The target is an Asl1-like glycosyl hydrolase catalytic domain-containing protein from Boletales.

Target sequence: MLWGYDQISDFQNLVVKGYANYVLGMNEPNEPSQSNMSPQDGAQLWQQYINPLKDQGYYLVSPACTNDQAGLDWMASFFEACTGCQVDAIAFHFYSNDAQAFITYATQLYNTYGKNIWVTEFADQNFSGTGGQDSLDQVYAFAATVTEFVDNTSWMEVAFPFGVMSDLQGVNTANALLDSNDQPTSLAYNYFG

Starting nanobody, numbered sequentially along the chain: QVQLQESGGGLVQAGGSLRLSCAASGTFPRIFEMGWYRQAPGKEREFVATILRKGRTNYADSVKGRFTISRDNAKNTVYLQMNSLKPEDTAVYYCAVRLSPYDLPGYWGQGTQVTVSS

Here is the predicted structure of the unmutated complex.
């Protein structure tokens, strides 16, 4: 995955060795605390370094924006600026406690771009500022709804949950996929089983 | 962690077929990507084929049309059907898996020898 210009040389070395058969685009380029790229800079980077990889047989996965209007606007501007760019799948990150919103947002992107969807990061996380975080039982219900949708929807190609780590970095700890002994939680078996 | 066991290798005449299998076991049964790589004596290990959990495949140009990768998610097993084998397909074939879309293949089998005689 390419996060910005400072990783281009390492990225090119890995691609030359053929260790992957797909390329993940920029990580949350619309987010100031992440890659923090303009759509125009993202389009130039794609045109120069990522788009040529399609001719080498790579499957190109879009930048993964946040699941909000800023993410939608960034992606729209990216595609406007990225004339002639090849993108095989649309990626995004999803953080919300509303499993129906996951379904709605993924469906909106599929209807907009007509490409398979890769949710490369998601968790049950309430960012509204009210109502607190979901209980463990509610997180399990979220997981069941999301997993059922993904399993039954052909264009939902990838959905990878956040939480394969000991420190969830402020995300609701009920999402933990590893316990204190670095072993899978019951939730991990629900997602990965 | 994840343990991989290959089987199905052997000696076959050119034009023949083999079917390789690789069963994955361990603490992460729902594997993101499974694949086959090969290494001939004195050469670097090279990509052969990969398959994602939902079935998206990718093949090296040298094997397209001759090799078919498939997986059985219930058994966590990946298969490589190798048809129209050529002497240049002779190599040790390795099964490999990725647990995450962010990682390179991190778990490898011990390999199974495929020898194609002319």
């Amino acid at each position: 995955m390419l996060w910005g210009y400072d990783q281009i040389s390492d990225f090119q070395n890995l691609v030359v060795k053929g260790y992957a058969n797909y390329v993940l685009g920029m990580n949350e380029p619309n987010e100031p605390s992440q890659s923090n790229m303009s759509p125009q800079d993202g389009a130039q980077l794609w045109q120069q370094y990522i788009n040529p990889l399609k001719d080498q047989g790579y499957y190109l996965v879009s930048p993964a924006c946040t699941n909000d209007q800023a993410g939608l606007d960034w992606m729209a501007s990216f595609f406007e600026a990225c004339t002639g760019c090849q993108v095989d799948a649309i990626a995004f990150h999803f953080y919300s406690n509303d499993a129906q919103a996951f379904i709605t947002y993924a469906t909106q992107l599929y209807n907009t771009y007509g490409k398979n969807i890769w949710v490369t990061e998601f968790a049950d996380q309430n960012f509204s500022g009210t109502g607190g975080q979901d209980s463990l039982d509610q997180v399990y219900a979220f997981a069941a709804t999301v997993t059922e949708f993904v399993d039954n929807t052909s264009w939902m190609e990838v959905a990878f949950p956040f939480g394969v780590m000991s420190d969830l970095q402020g995300v609701n700890t009920a999402n933990a996929l590893l316990d204190s002994n670095d072993q899978p939680t019951s939730l991990a078996y629900n997602y990965f089983g | 962690q994840v343990q991989l066991q290959e089987s199905g290798g052997g000696l076959v005449q050119a034009g023949g077929s083999l079917r390789l299998s690789c069963a994955a076991s361990g603490t992460f049964p729902r594997i993101f990507e499974m694949g086959w790589y090969r290494q001939a004596p004195g050469k670097e290990r090279e990509f052969v084929a990969t398959i994602l959990r939902k079935g998206r495949t990718n093949y090296a140009d040298s094997v397209k049309g001759r090799f078919t990768i498939s997986r059985d998610n219930a058994k966590n097993t990946v298969y490589l059907q190798m048809n129209s084998l050529k002497p240049e397909d002779t190599a040790v074939y390795y099964c490999a898996v990725r647990l995450s879309p962010y990682d390179l293949p991190g778990y490898w089998g011990q390999g199974t020898q495929v020898t194609v005689s002319s």

Every structure and effect described here is a prediction, and none comes from a binding experiment.

Problem: What does Arg98→Leu do in the nanobody's CDR3?

Solution: Predicted binding is essentially unchanged, so the starting design remains the incumbent. Arginine hydrogen-bonds to the target's Tyr22 and rests against it, while leucine keeps only the packing. That hydrogen bond seems dispensable, though new contacts elsewhere may compensate.

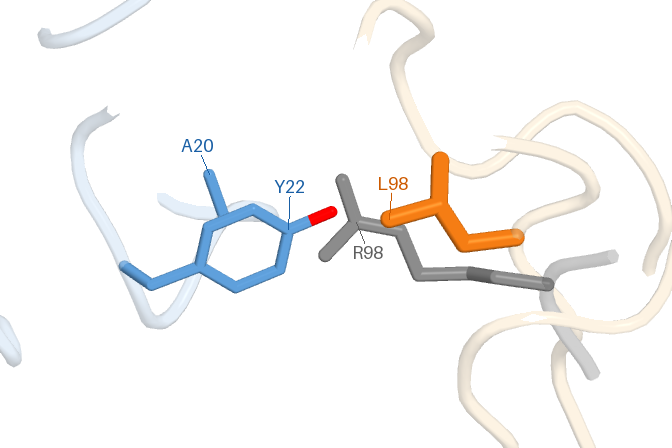
Arg98→Leu beside the target's Ala20 and Tyr22, with the old side chain gray, the new one orange and target residues blue. These views use one predicted model apiece and draw its polar contacts as dashes; the text counts only contacts that most of the models share.

Problem: How does Arg56→Tyr fare in CDR2?

Solution: It is predicted to diminish binding sharply and is dropped. Arginine forms a salt bridge with the target's Glu157, hydrogen-bonds to its Tyr59 and packs against both. The variant cannot be placed reliably on the target, plausibly because neutral tyrosine cannot replace the charge pairing.

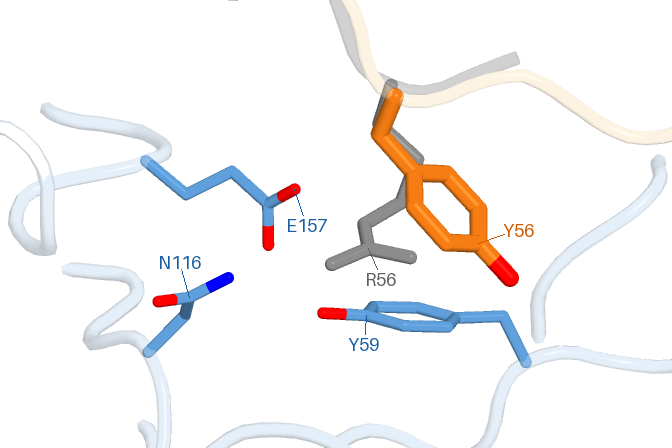
Arg56→Tyr with the target's Tyr59, Asn116 and Glu157.

Problem: What follows from Ser100→Met in CDR3?

Solution: No real change in binding is expected, and the incumbent stays. Methionine retains serine's contact with the target's Phe160 and reaches its Val164 too. Meanwhile, the binder's Tyr102 loses a hydrogen bond to the target's Thr120, so gains and losses may cancel.

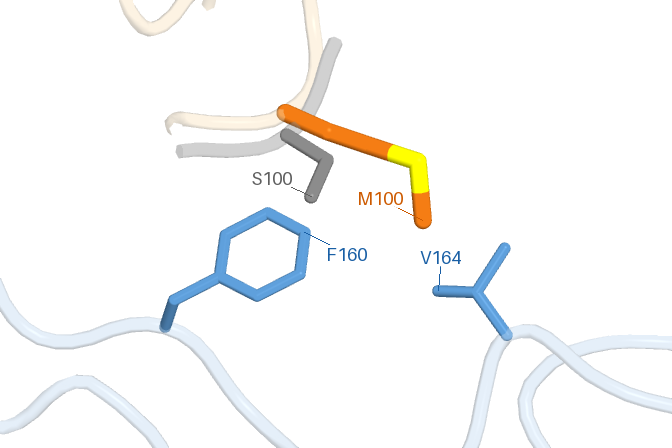
Ser100→Met with the target's Phe160 and Val164.

Problem: What is the effect of Pro29→Leu in CDR1?

Solution: This mutation is predicted to boost binding and joins the incumbent. Proline only grazes the target's Tyr189, Phe192 and Gly193, whereas leucine makes a backbone-to-backbone hydrogen bond with Phe192. The binder's Thr27 and Phe28 also settle against the target's Tyr189, and Phe28 against its Ala188. Proline restricts the backbone and has no amide hydrogen to donate, so replacing it probably lets the loop fit more closely.

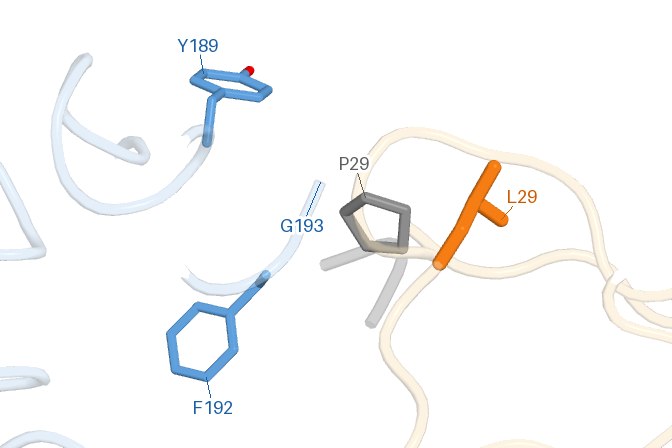
Pro29→Leu with the target's Tyr189, Phe192 and Gly193.

Problem: Where does Arg98→Gln in CDR3 leave the design?

Solution: Predicted binding stays about level, and the mutation is not kept. Glutamine preserves the hydrogen bond to the target's Tyr22 but gives up the packing, the reverse of leucine. Neither contact, nor the positive charge, looks essential on its own.

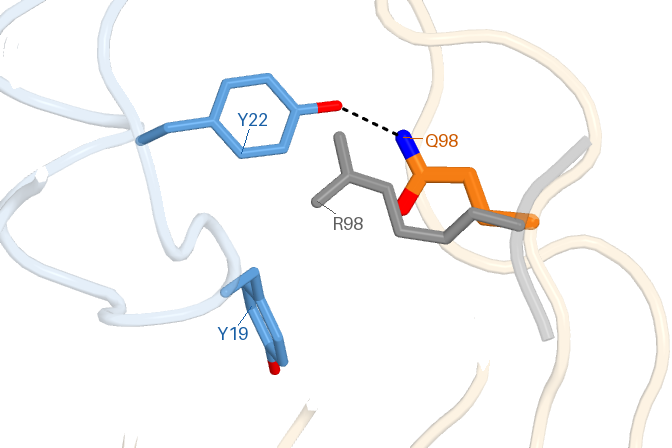
Arg98→Gln with the target's Tyr19 and Tyr22.

Problem: What happens when Phe32→Leu in CDR1 comes with Asp103→Glu in CDR3?

Solution: The pair is expected to help, and both mutations are carried forward. Phenylalanine lies against the target's Tyr22, Trp118 and Val158, while the smaller leucine touches only Val158. Neither acidic residue at binder position 103 has a lasting target contact. The contacts do not explain the gain, and neither mutation can claim it alone.

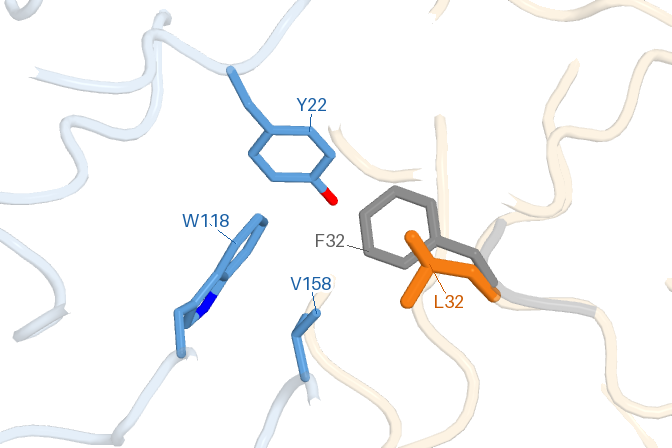
Phe32→Leu with the target's Tyr22, Trp118 and Val158.

Problem: How do Arg98→Leu and Pro105→Gly work together in CDR3?

Solution: They are expected to hurt, so the incumbent stands. Arg98 by now only brushes the target's Tyr22, and leucine only brushes its Phe160. Neither proline nor glycine at binder position 105 engages the target steadily. Glycine may loosen the loop, but although Arg98→Leu was neutral earlier, the design has since changed and the cause remains uncertain.

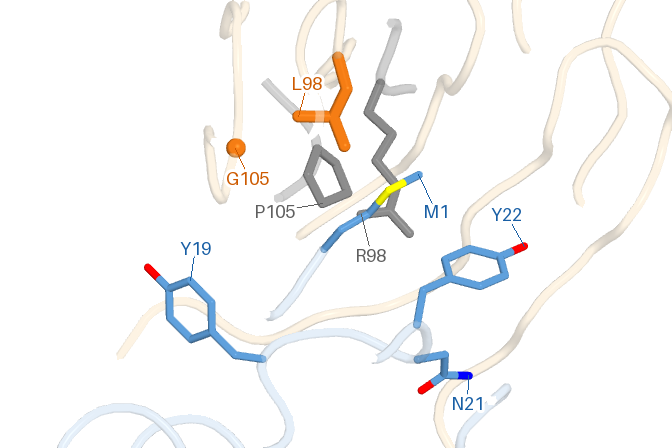
Arg98→Leu and Pro105→Gly with the target's Met1, Tyr19, Asn21 and Tyr22.

Problem: What does Leu52→Phe bring to CDR2?

Solution: This step is predicted to diminish binding and is set aside. Leucine sits against the target's Trp118 and Glu157. Phenylalanine keeps Trp118, leaves Glu157 and adds Tyr22, Val158 and Phe160. However, the binder's Leu32 loses its contact with Val158, and its Thr50 and Asn58 lose hydrogen bonds to the target's Asn21. The larger ring appears to win its contacts by displacing its neighbors.

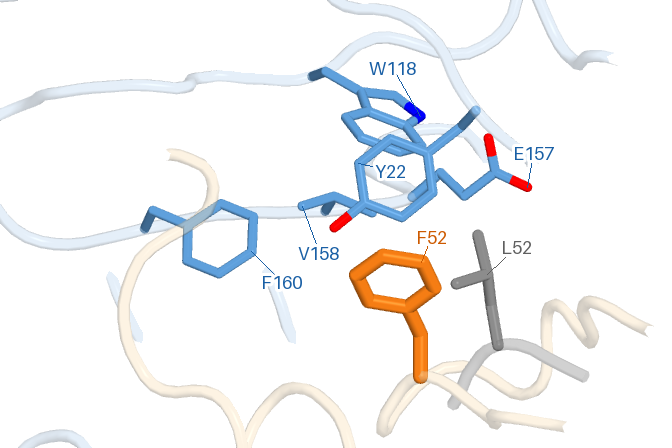
Leu52→Phe with the target's Tyr22, Trp118, Glu157, Val158 and Phe160.

Problem: What comes of Arg98→Ile with Pro105→Leu in CDR3?

Solution: Weaker binding is predicted, and neither mutation is kept. Isoleucine gives up arginine's faint touch on the target's Tyr22, while Leu105 reaches its Val164, which proline does not. The binder's Thr50 and Asn58 again lose their hydrogen bonds to the target's Asn21. Both pairs that replace Pro105 fare worse, hinting that its rigidity matters, but both also alter Arg98.

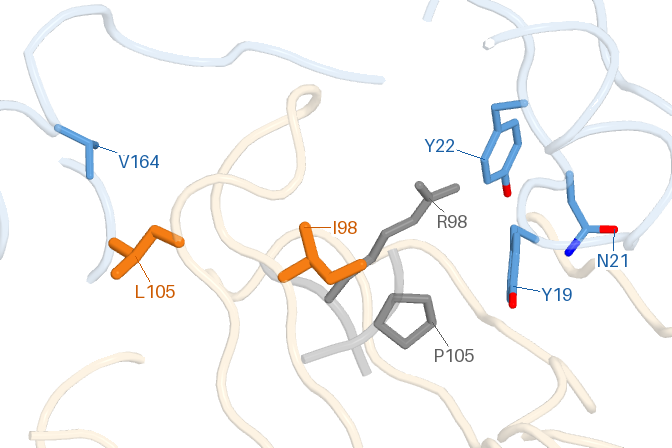
Arg98→Ile and Pro105→Leu with the target's Tyr19, Asn21, Tyr22 and Val164.

Problem: How does the design respond to Arg30→Ser in CDR1 plus Leu52→Arg in CDR2?

Solution: The combination is expected to hurt badly and is discarded. In the incumbent, Arg30 forms a salt bridge with the target's Asp151, bonds to its Phe192 backbone to backbone, and packs against Phe192 and Gly193. Leu52 covers the target's Trp118 and Glu157. The variant has no dependable bound arrangement, and either losing the salt bridge or putting a charge in leucine's place could be responsible.

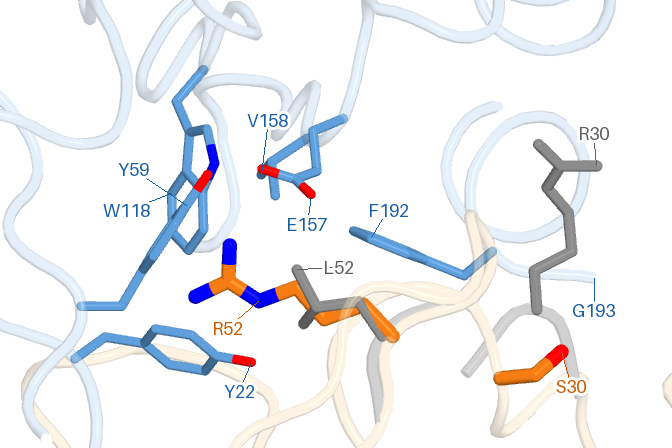
Arg30→Ser and Leu52→Arg, laid onto the earlier design's pose, with the target's Trp118, Glu157, Phe192 and Gly193.

Problem: What results from Arg56→Pro in CDR2 with Leu104→Tyr in CDR3?

Solution: A large drop in binding is predicted, leaving the incumbent in place. Proline still touches the target's Glu157 but loses the salt bridge and all contact with its Tyr59. Tyrosine extends leucine's contact with the target's Tyr19 to Leu14 and Ala20, while the binder's Arg30 loses its backbone bond to the target's Phe192. The earlier Arg56→Tyr result makes losing arginine the likelier cause, though this step cannot separate the two.

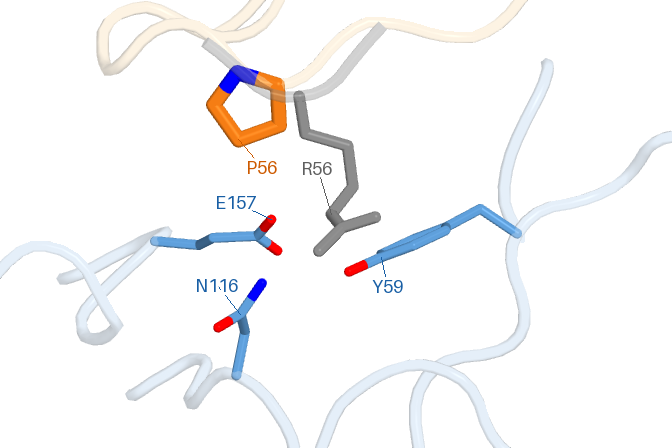
Arg56→Pro with the target's Tyr59, Asn116 and Glu157.

Problem: What does Thr50→Ser do in CDR2?

Solution: It makes little predicted difference to binding and is not adopted. Both side chains hydrogen-bond to the target's Asn21, but only threonine also packs against it. Threonine's extra methyl group apparently adds little.

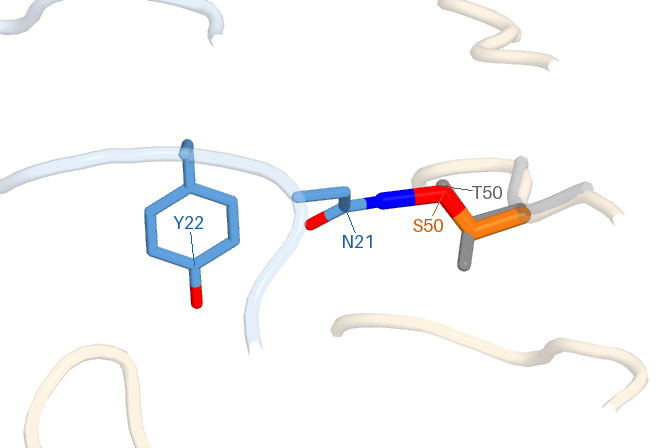
Thr50→Ser with the target's Asn21 and Tyr22.

Problem: How does Leu52→Val in CDR2 combine with Ser100→Val in CDR3?

Solution: Together they are predicted to diminish binding severely, and both are dropped. The shorter Val52 keeps the target's Glu157 but no longer reaches its Trp118. Val100 trades the target's Phe160 for Val164. Each mutation thus abandons an aromatic partner, and either loss could matter.

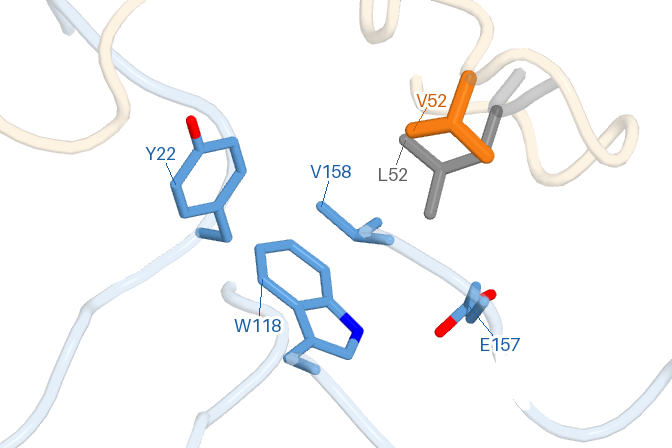
Leu52→Val with the target's Tyr22, Trp118, Glu157 and Val158.

Problem: What is the effect of Glu33→Ser in CDR1 alongside Tyr102→Met in CDR3?

Solution: This step is expected to hurt, so the incumbent holds. Glu33 only skims the target's Asn21 and Tyr22, and serine makes no stable contact. Tyr102 nestles against the target's Met1, Leu24, Thr120 and Phe160, hydrogen-bonding to both the side chain and backbone of Thr120. Methionine retains only Met1. Losing the ring and hydroxyl is the probable cost, although that mutation is not tested alone.

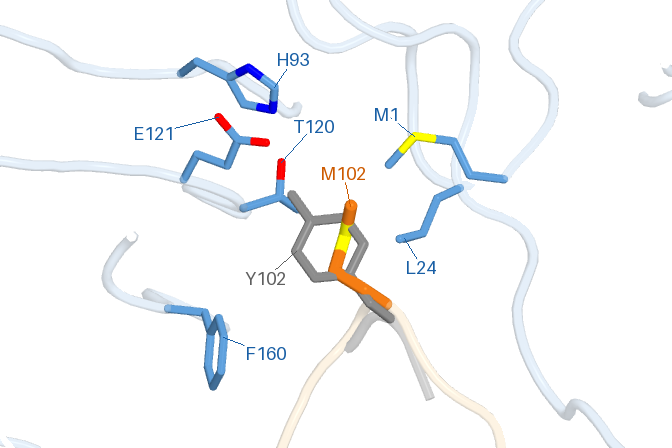
Tyr102→Met with the target's Met1, Leu24, His93, Thr120, Glu121 and Phe160.

Problem: What do Arg98→Phe and Ser100→Leu do in CDR3?

Solution: The pair is predicted to diminish binding and is left behind. Phe98 exchanges arginine's slight contact with the target's Tyr22 for packing on its Tyr19. Leu100 moves from the target's Phe160 to Val164, as valine does. Methionine, which touches both, was tolerated, so keeping Phe160 may matter more than side-chain size, though the paired mutations leave this open.

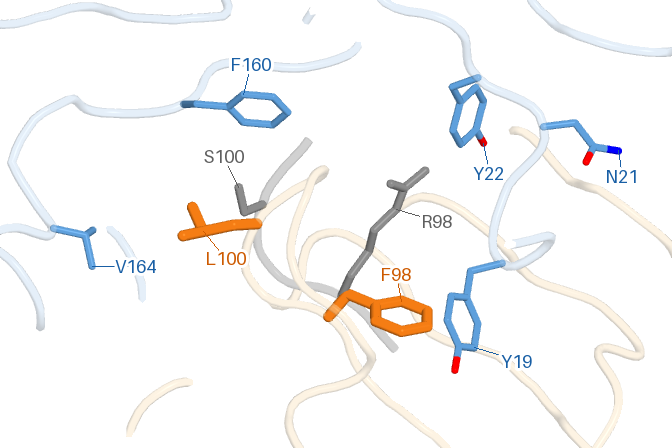
Arg98→Phe and Ser100→Leu with the target's Tyr19, Tyr22, Phe160 and Val164.

Problem: How does Leu99→Phe fare in CDR3?

Solution: It is expected to help, and the variant becomes the incumbent. Leucine scarcely reaches the target's Phe160 and Phe192, whereas phenylalanine packs against Phe192. The binder's Pro101 also gains contact with the target's Tyr22. The larger ring plausibly fills space that leucine leaves open beside an aromatic partner.

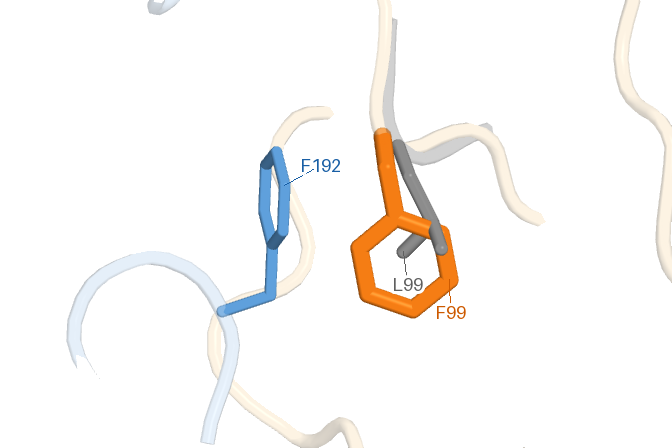
Leu99→Phe with the target's Phe192.

The best design carries Pro29→Leu, Phe32→Leu, Leu99→Phe and Asp103→Glu. It is predicted to bind far better than the starting nanobody, and its interface is modelled with confidence.

Final sequence: QVQLQESGGGLVQAGGSLRLSCAASGTFLRILEMGWYRQAPGKEREFVATILRKGRTNYADSVKGRFTISRDNAKNTVYLQMNSLKPEDTAVYYCAVRFSPYELPGYWGQGTQVTVSS

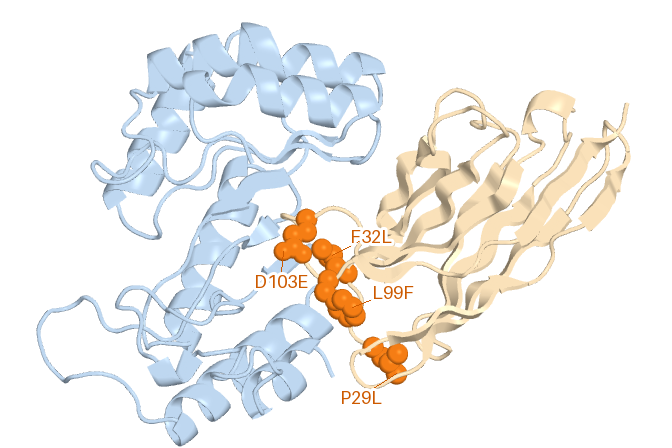
The whole final complex, with the target pale blue, the binder pale orange and side chains that differ from the start as orange spheres.

Against this target, the predictions favor positive charges facing its acidic residues: binder Arg56 at Glu157 and, with less direct evidence, Arg30 at Asp151. The binder's Lys54, never varied, adds hydrogen bonds to the target backbone at Val150, Thr153 and Met156. Around the target's Phe192, they favor an aromatic side chain at binder position 99 and a backbone able to hydrogen-bond at position 29, with Phe28 packed nearby.

They also favor a medium-sized hydrophobic residue at binder position 52 against the target's Trp118, a small hydroxyl side chain at 50 for its Asn21, and tyrosine at 102 for its Thr120. Binder residues 100 and 101 cover the target's Phe160, while position 98 tolerates leucine or glutamine as single changes.

The predictions argue against replacing Arg56 or enlarging Leu52 to phenylalanine. More tentatively, because the evidence comes from paired mutations, they discourage shortening or charging Leu52, replacing Tyr102 or Pro105, and trading the target's Phe160 for Val164. Extra contacts are a poor bargain when they displace ones the binder already has.